Nanobody design against signal peptidase I

The nanobody covered a largely hydrophobic stretch near the target's N-terminus, a second strand with its neighbouring charged loop, and a patch further along the chain. The target was signal peptidase I from Candidatus Roizmanbacteria, possibly a single domain of it. Every structure and outcome described here was computed, and none was measured.

Target sequence: MLGFISAFIIASSSMRPSLFKGDVVFTCPTRYVKSGDIITFKRQDTIVTHRALETARTIITKGDANGTPDQVHISKQDVIGKVCFVLPFGRMFHIFFTSA

Starting nanobody: QVQLVESGGGPVEAGGSLRLSCAASGRTFSIPAMAWFRQAPGKEREFLSVLYGPNGGTSIADSVKGRFTMSRDPAKITVYLQMNGLKPEDTAVYYCAALRARTEVRLRDPSDYGDWGQGTQVTVSS

Numbering runs sequentially along each chain, without an antibody scheme. At the start, the binder's CDR3 made backbone hydrogen bonds with target Ile9, Asp45 and Ile47. CDR1 rested on target Phe8, and CDR2 lay against Lys42 and the Lys76–Ile80 patch. Each trial applied swaps to the parent, the best binder so far.

Trial 1. Swapping Gly57 to Arg in CDR2 made predicted binding stronger. Glycine had only grazed target Gln77, whereas arginine lay against it, hydrogen-bonded to its backbone and formed a salt bridge with target Asp78. These gains apparently outweighed hydrogen bonds lost by binder Tyr52, Asn55 and Val105. This design became the parent.

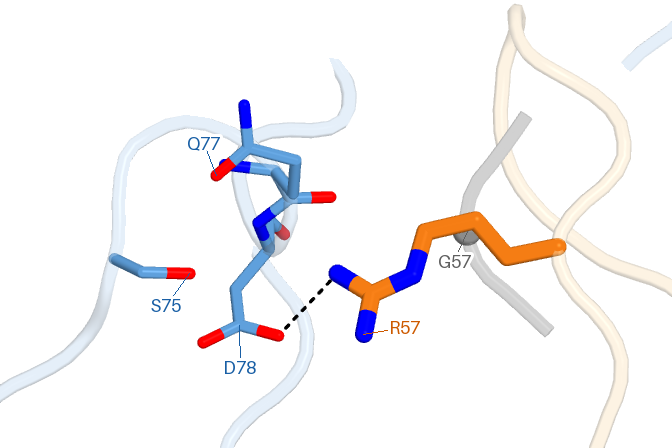
Gly57 to Arg beside target Ser75, Gln77 and Asp78, with the old side chain gray, the new one orange and target residues blue. Throughout, dashed lines are the polar contacts of just the one model drawn; a bond that most other predictions lack is treated as absent in the text.

Trial 2. With Leu51 to Arg in CDR2 and Arg106 to Pro in CDR3, predicted binding was far weaker. Leu51 had touched target Met1, and Arg106 had brushed Asp45 and Thr46. The variant could not be placed reliably, so its contacts were unknown. Either a charge at a hydrophobic position or a proline constraining CDR3 could have been responsible.

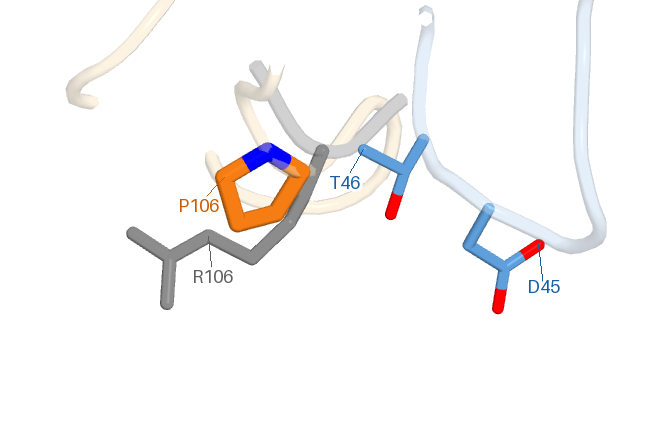
Arg106 to Pro near target Asp45 and Thr46.

Trial 3. Thr103 to Ser and Arg106 to Lys, both in CDR3, were far inferior by the score. Serine kept threonine's hydrogen bonds to the backbone of target Ile9 and Ala11 and added contact with Ile10. Lysine stayed as peripheral as arginine. The contacts did not explain the drop.

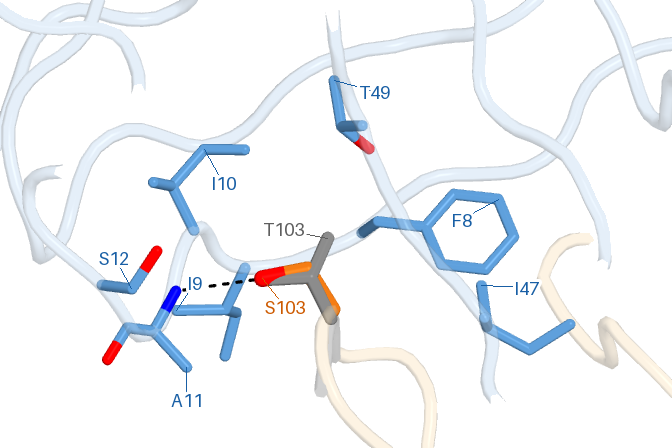
Thr103 to Ser among target Phe8 to Ser12, Ile47 and Thr49.

Trial 4. Phe29 to Tyr in CDR1 left predicted binding essentially unchanged. Both rings only skimmed target Ile5, and the added hydroxyl found no partner on the target. The parent was kept.

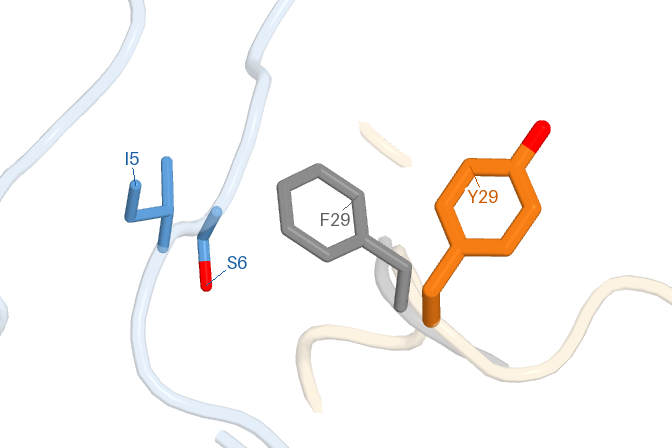
Phe29 to Tyr near target Ile5 and Ser6.

Trial 5. The pairing of Phe29 to Leu with Ala101 to Val in CDR3 was computed to be unfavorable. Leucine made only glancing contact with target Gly3, Phe4 and Ile5. Valine kept the backbone bond with Ile9 and also touched Ala7. No lost contact accounted for the result, and neither swap could be singled out.

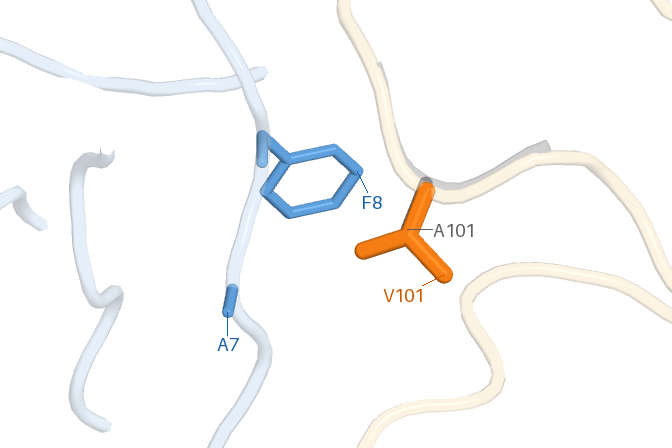
Ala101 to Val beside target Ala7 and Phe8.

Trial 6. Ser30 to Gly in CDR1 and Tyr52 to Phe in CDR2 gave stronger predicted binding. Serine had hardly reached target Ala7, but glycine paired with it backbone to backbone, perhaps through greater flexibility. Tyr52 had already lost its bond to target Asp78, and phenylalanine kept the Lys42 contact while adding hydrophobic Ile80. Binder Asn55 gained a bond to the Val79 backbone, although Arg57 lost its bond to Gln77. Both swaps entered the parent, their separate contributions unresolved.

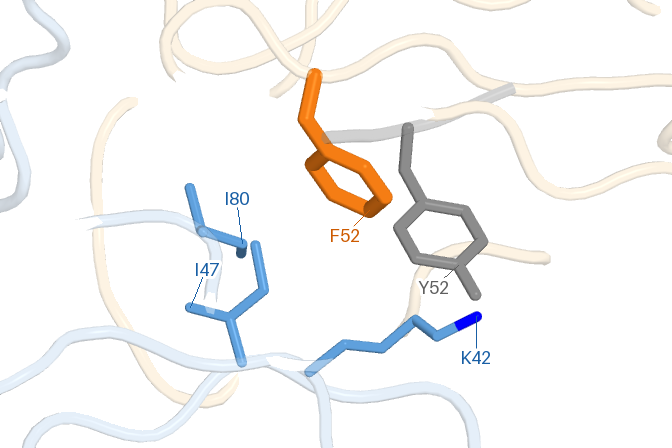
Tyr52 to Phe with target Lys42, Ile47 and Ile80.

Trial 7. Predicted binding became much weaker with Ile31 to Thr in CDR1 and Thr103 to Ser. Position 31 kept its backbone bond to target Ser6. Ser103 still bonded to Ile9 and Ala11, but touched Ile10 in place of Phe8. Losing threonine's methyl group may have loosened the fit, though the swap at 31 could also have contributed.

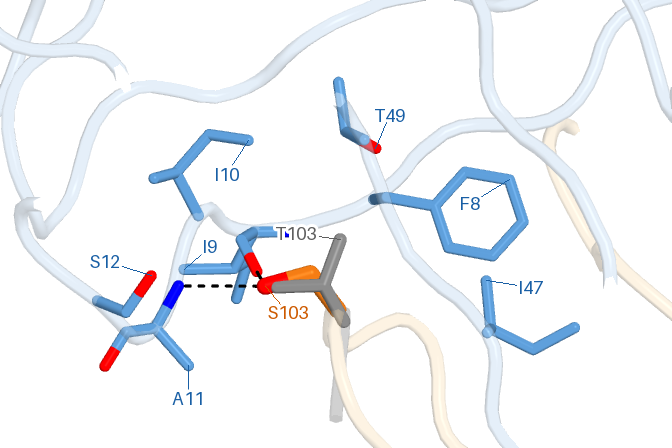
Thr103 to Ser with target Phe8 to Ser12, Ile47 and Thr49.

Trial 8. Ser59 to Leu in CDR2 together with Thr103 to Asp was superior by the score. Position 59 remained marginal, brushing target Asp45 instead of Lys42. Asp103 kept the bonds to Ile9 and Ala11, traded Phe8 contact for Ile10 and Ile47, and added a hydrogen bond to Thr49. Binder Glu104 also gained a bond to Ser12. Aspartate's links to both target strands suggested an explanation, but it was not tested apart from Leu59. Both were carried forward.

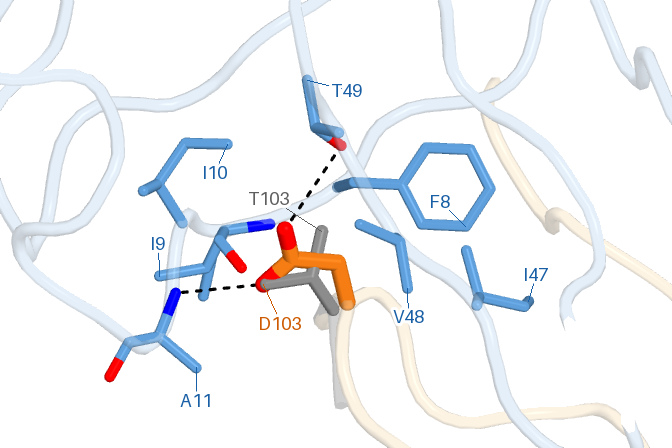
Thr103 to Asp among target Phe8 to Ala11 and Ile47 to Thr49.

Trial 9. Two CDR3 swaps, Leu99 to Ile and Asp103 to Glu, were computed to be highly unfavorable. Position 99 lost its faint contact with target Ile47. Glutamate kept the bonds to Ile9 and Ala11, but left Ile47 and bonded to the backbone of Thr49. The same charge on a longer side chain may have fitted less well, though Ile99 confounded the comparison.

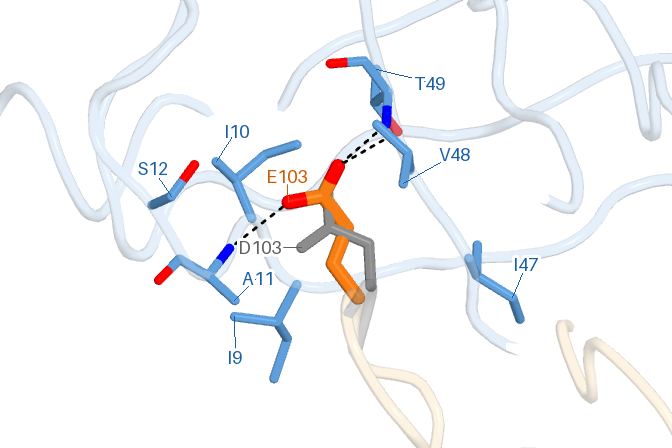
Asp103 to Glu with target Ile9 to Ser12 and Ile47 to Thr49.

Trial 10. After Pro32 to Ala in CDR1 and Arg57 to Leu, predicted binding was far weaker. Proline had rested on target Phe8 and made a backbone bond to Ser6, while arginine had lain along Gln77. No dependable complex emerged, leaving open whether the loss of the rigid ring or of the long polar side chain mattered more.

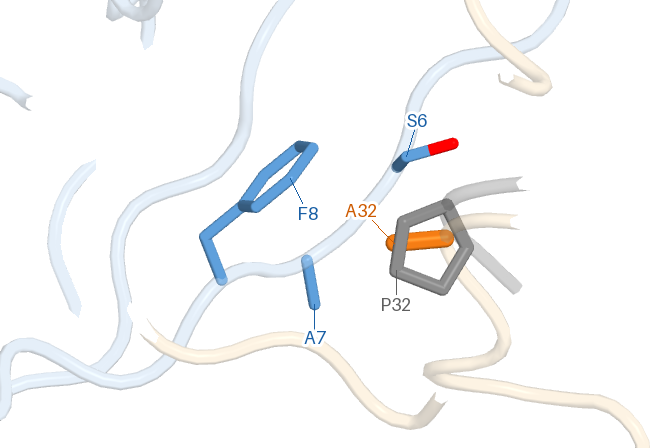
Pro32 to Ala beside target Ser6, Ala7 and Phe8.

Trial 11. Pro54 to Val in CDR2 with Asp103 to Ile proved markedly inferior by the score. Valine gave up target Phe4 but reached Ile5 and Thr27 to Pro29. Isoleucine added contact with Phe8 and Val48, yet could not keep aspartate's hydrogen bonds to Ala11 and Thr49. Broader nonpolar contact apparently did not compensate, although neither swap was isolated.

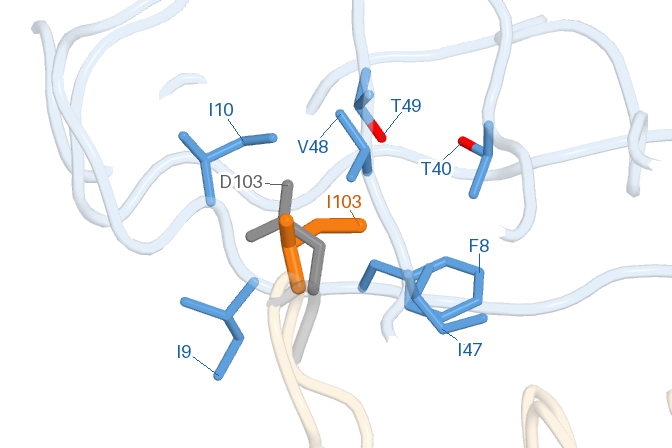
Asp103 to Ile among target Phe8 to Ile10, Thr40 and Ile47 to Thr49.

Trial 12. Asp103 to Ser, on its own, made predicted binding much weaker. Serine held on to target Ile9, Ile10 and Ala11 but lost both the Ile47 contact and the Thr49 bond. Binder Arg102 and Glu104 also slipped off Ala11. Serine was probably too short to span the two strands.

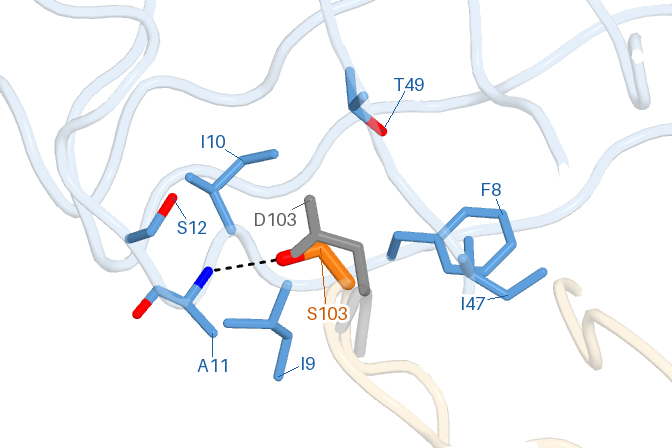
Asp103 to Ser with target Phe8 to Ser12, Ile47 and Thr49.

Trial 13. The single swap Asp103 to Tyr was computed to be strongly unfavorable. The ring reached target Phe8 and Val25, and the residue hydrogen-bonded to Thr40 and Thr49, but the bonds to Ile9 and Ala11 disappeared. A bond to Thr49 was therefore not enough, and the bulk probably disturbed the backbone pairing.

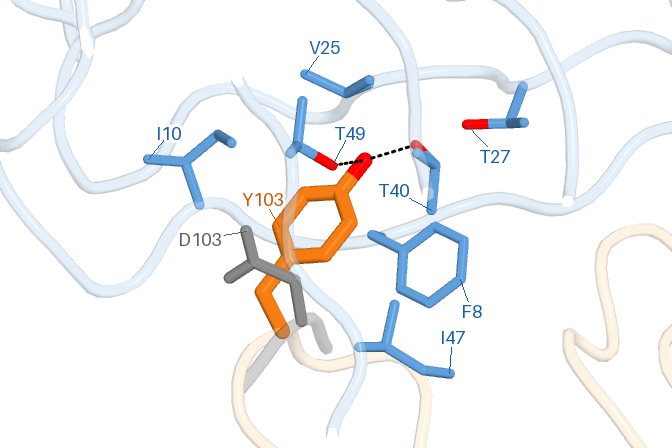
Asp103 to Tyr among target Phe8, Ile10, Val25, Thr27, Thr40, Ile47 and Thr49.

Trial 14. Gly30 to Leu plus Glu104 to Val in CDR3 left predicted binding far weaker. Glycine had paired with the backbone of target Ala7. Glutamate had touched Ala11, bonded to Ser12 and paired with the Ile47 backbone. The variant's placement was uncertain, so crowding at 30 and loss of a polar group at 104 both remained possible causes.

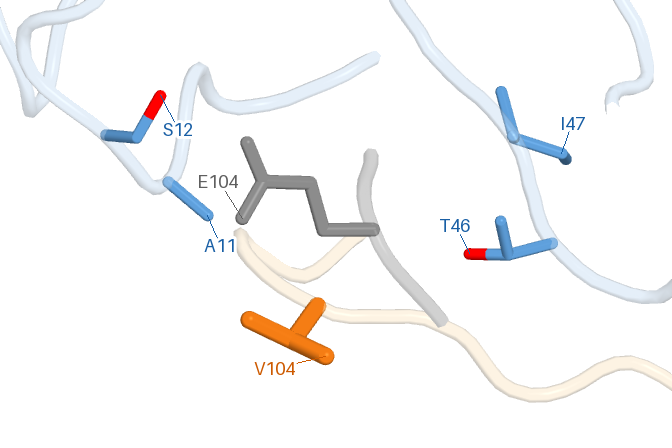
Glu104 to Val, laid onto the parent's pose, near target Ala11, Ser12, Thr46 and Ile47.

Trial 15. By the score, Arg108 to Gly in CDR3 was greatly inferior. Arginine had lain against target Asp45 and formed a salt bridge with it, and without it no trustworthy binding mode was found. This lone swap suggested that the charge pair anchored CDR3, although glycine may also have loosened the loop.

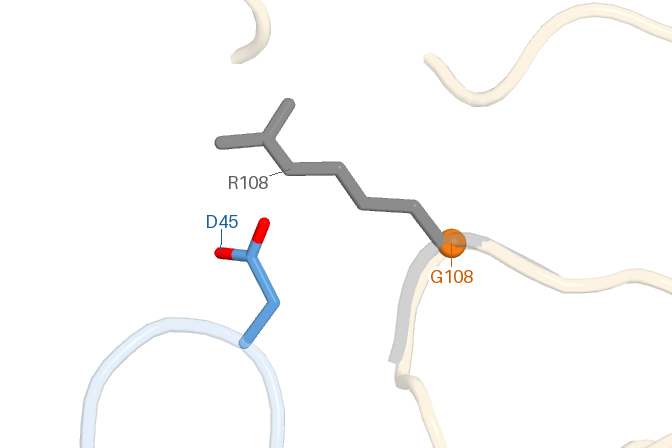
Arg108 to Gly, laid onto the parent's pose, beside target Asp45.

Trial 16. Phe29 to Val and Arg57 to Glu produced much weaker predicted binding. In this parent Phe29 rested on target Phe26, whereas valine had no lasting target contact. Glutamate only grazed Gln77, and its charge may have been repelled by nearby Asp78. Binder Pro54 lost contact with Phe4 and Ser6, and Asn55 lost its Val79 bond. Either swap could have caused the decline.

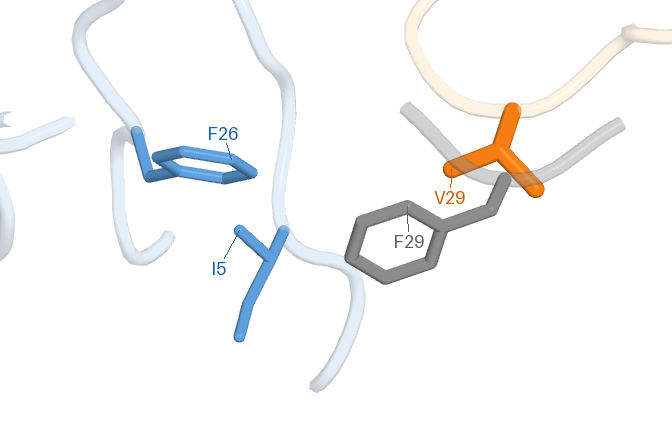
Phe29 to Val near target Ile5 and Phe26.

Trial 17. Combining Ile31 to Phe with Leu107 to Arg in CDR3 was computed to be very unfavorable. Ile31 had scarcely met target Ser6, but Leu107 had nestled against Lys42, Thr46 and Ile47 while pairing with the Asp45 backbone. The variant could not be positioned with confidence. Arginine may have clashed in charge with Lys42, or phenylalanine may have distorted CDR1.

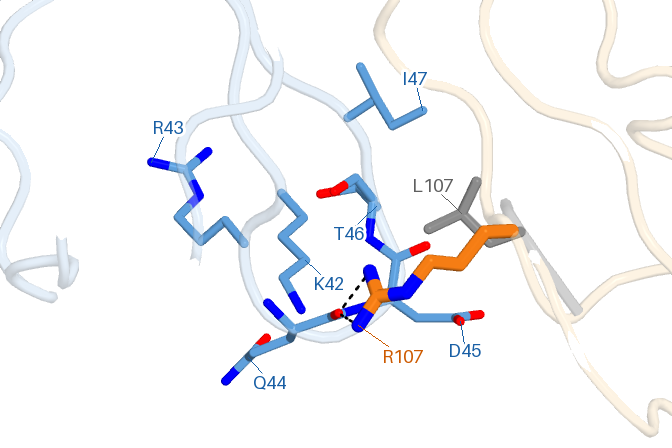
Leu107 to Arg with target Lys42 to Ile47.

The best design came from trial 8 and carried Gly30, Phe52, Arg57, Leu59 and Asp103. Its predicted binding was far stronger than that of the starting nanobody, and its interface was modelled with confidence.

Final nanobody: QVQLVESGGGPVEAGGSLRLSCAASGRTFGIPAMAWFRQAPGKEREFLSVLFGPNGRTLIADSVKGRFTMSRDPAKITVYLQMNGLKPEDTAVYYCAALRARDEVRLRDPSDYGDWGQGTQVTVSS

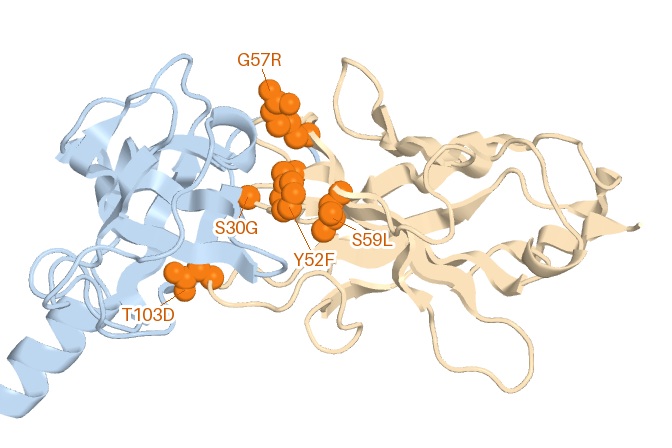
The final complex, with the target pale blue, the binder pale orange and side chains that differ from the start as orange spheres.

The predictions favored a binder whose CDR3 backbone paired with target Ile9, Asp45 and Ile47. At binder position 103 they favored a compact aspartate that reached both Ala11 and Thr49. Serine and tyrosine there each fared much worse, as did paired swaps containing glutamate or isoleucine. Arg108 opposite target Asp45 was also favored, as was Arg57 over glycine beside Gln77 and Asp78.

Evidence from paired swaps, less certain, supported Gly30 against target Ala7, Glu104 near Ser12, and nonpolar side chains elsewhere: Phe29 on Phe26, Pro32 on Phe8, Phe52 and Pro54 on Ile80, and Leu107 on Ile47. The predictions argued against removing Arg108 or gaining hydrophobic contact at the cost of hydrogen bonds at 103, and more tentatively against an acid at 57 or a positive charge at 107.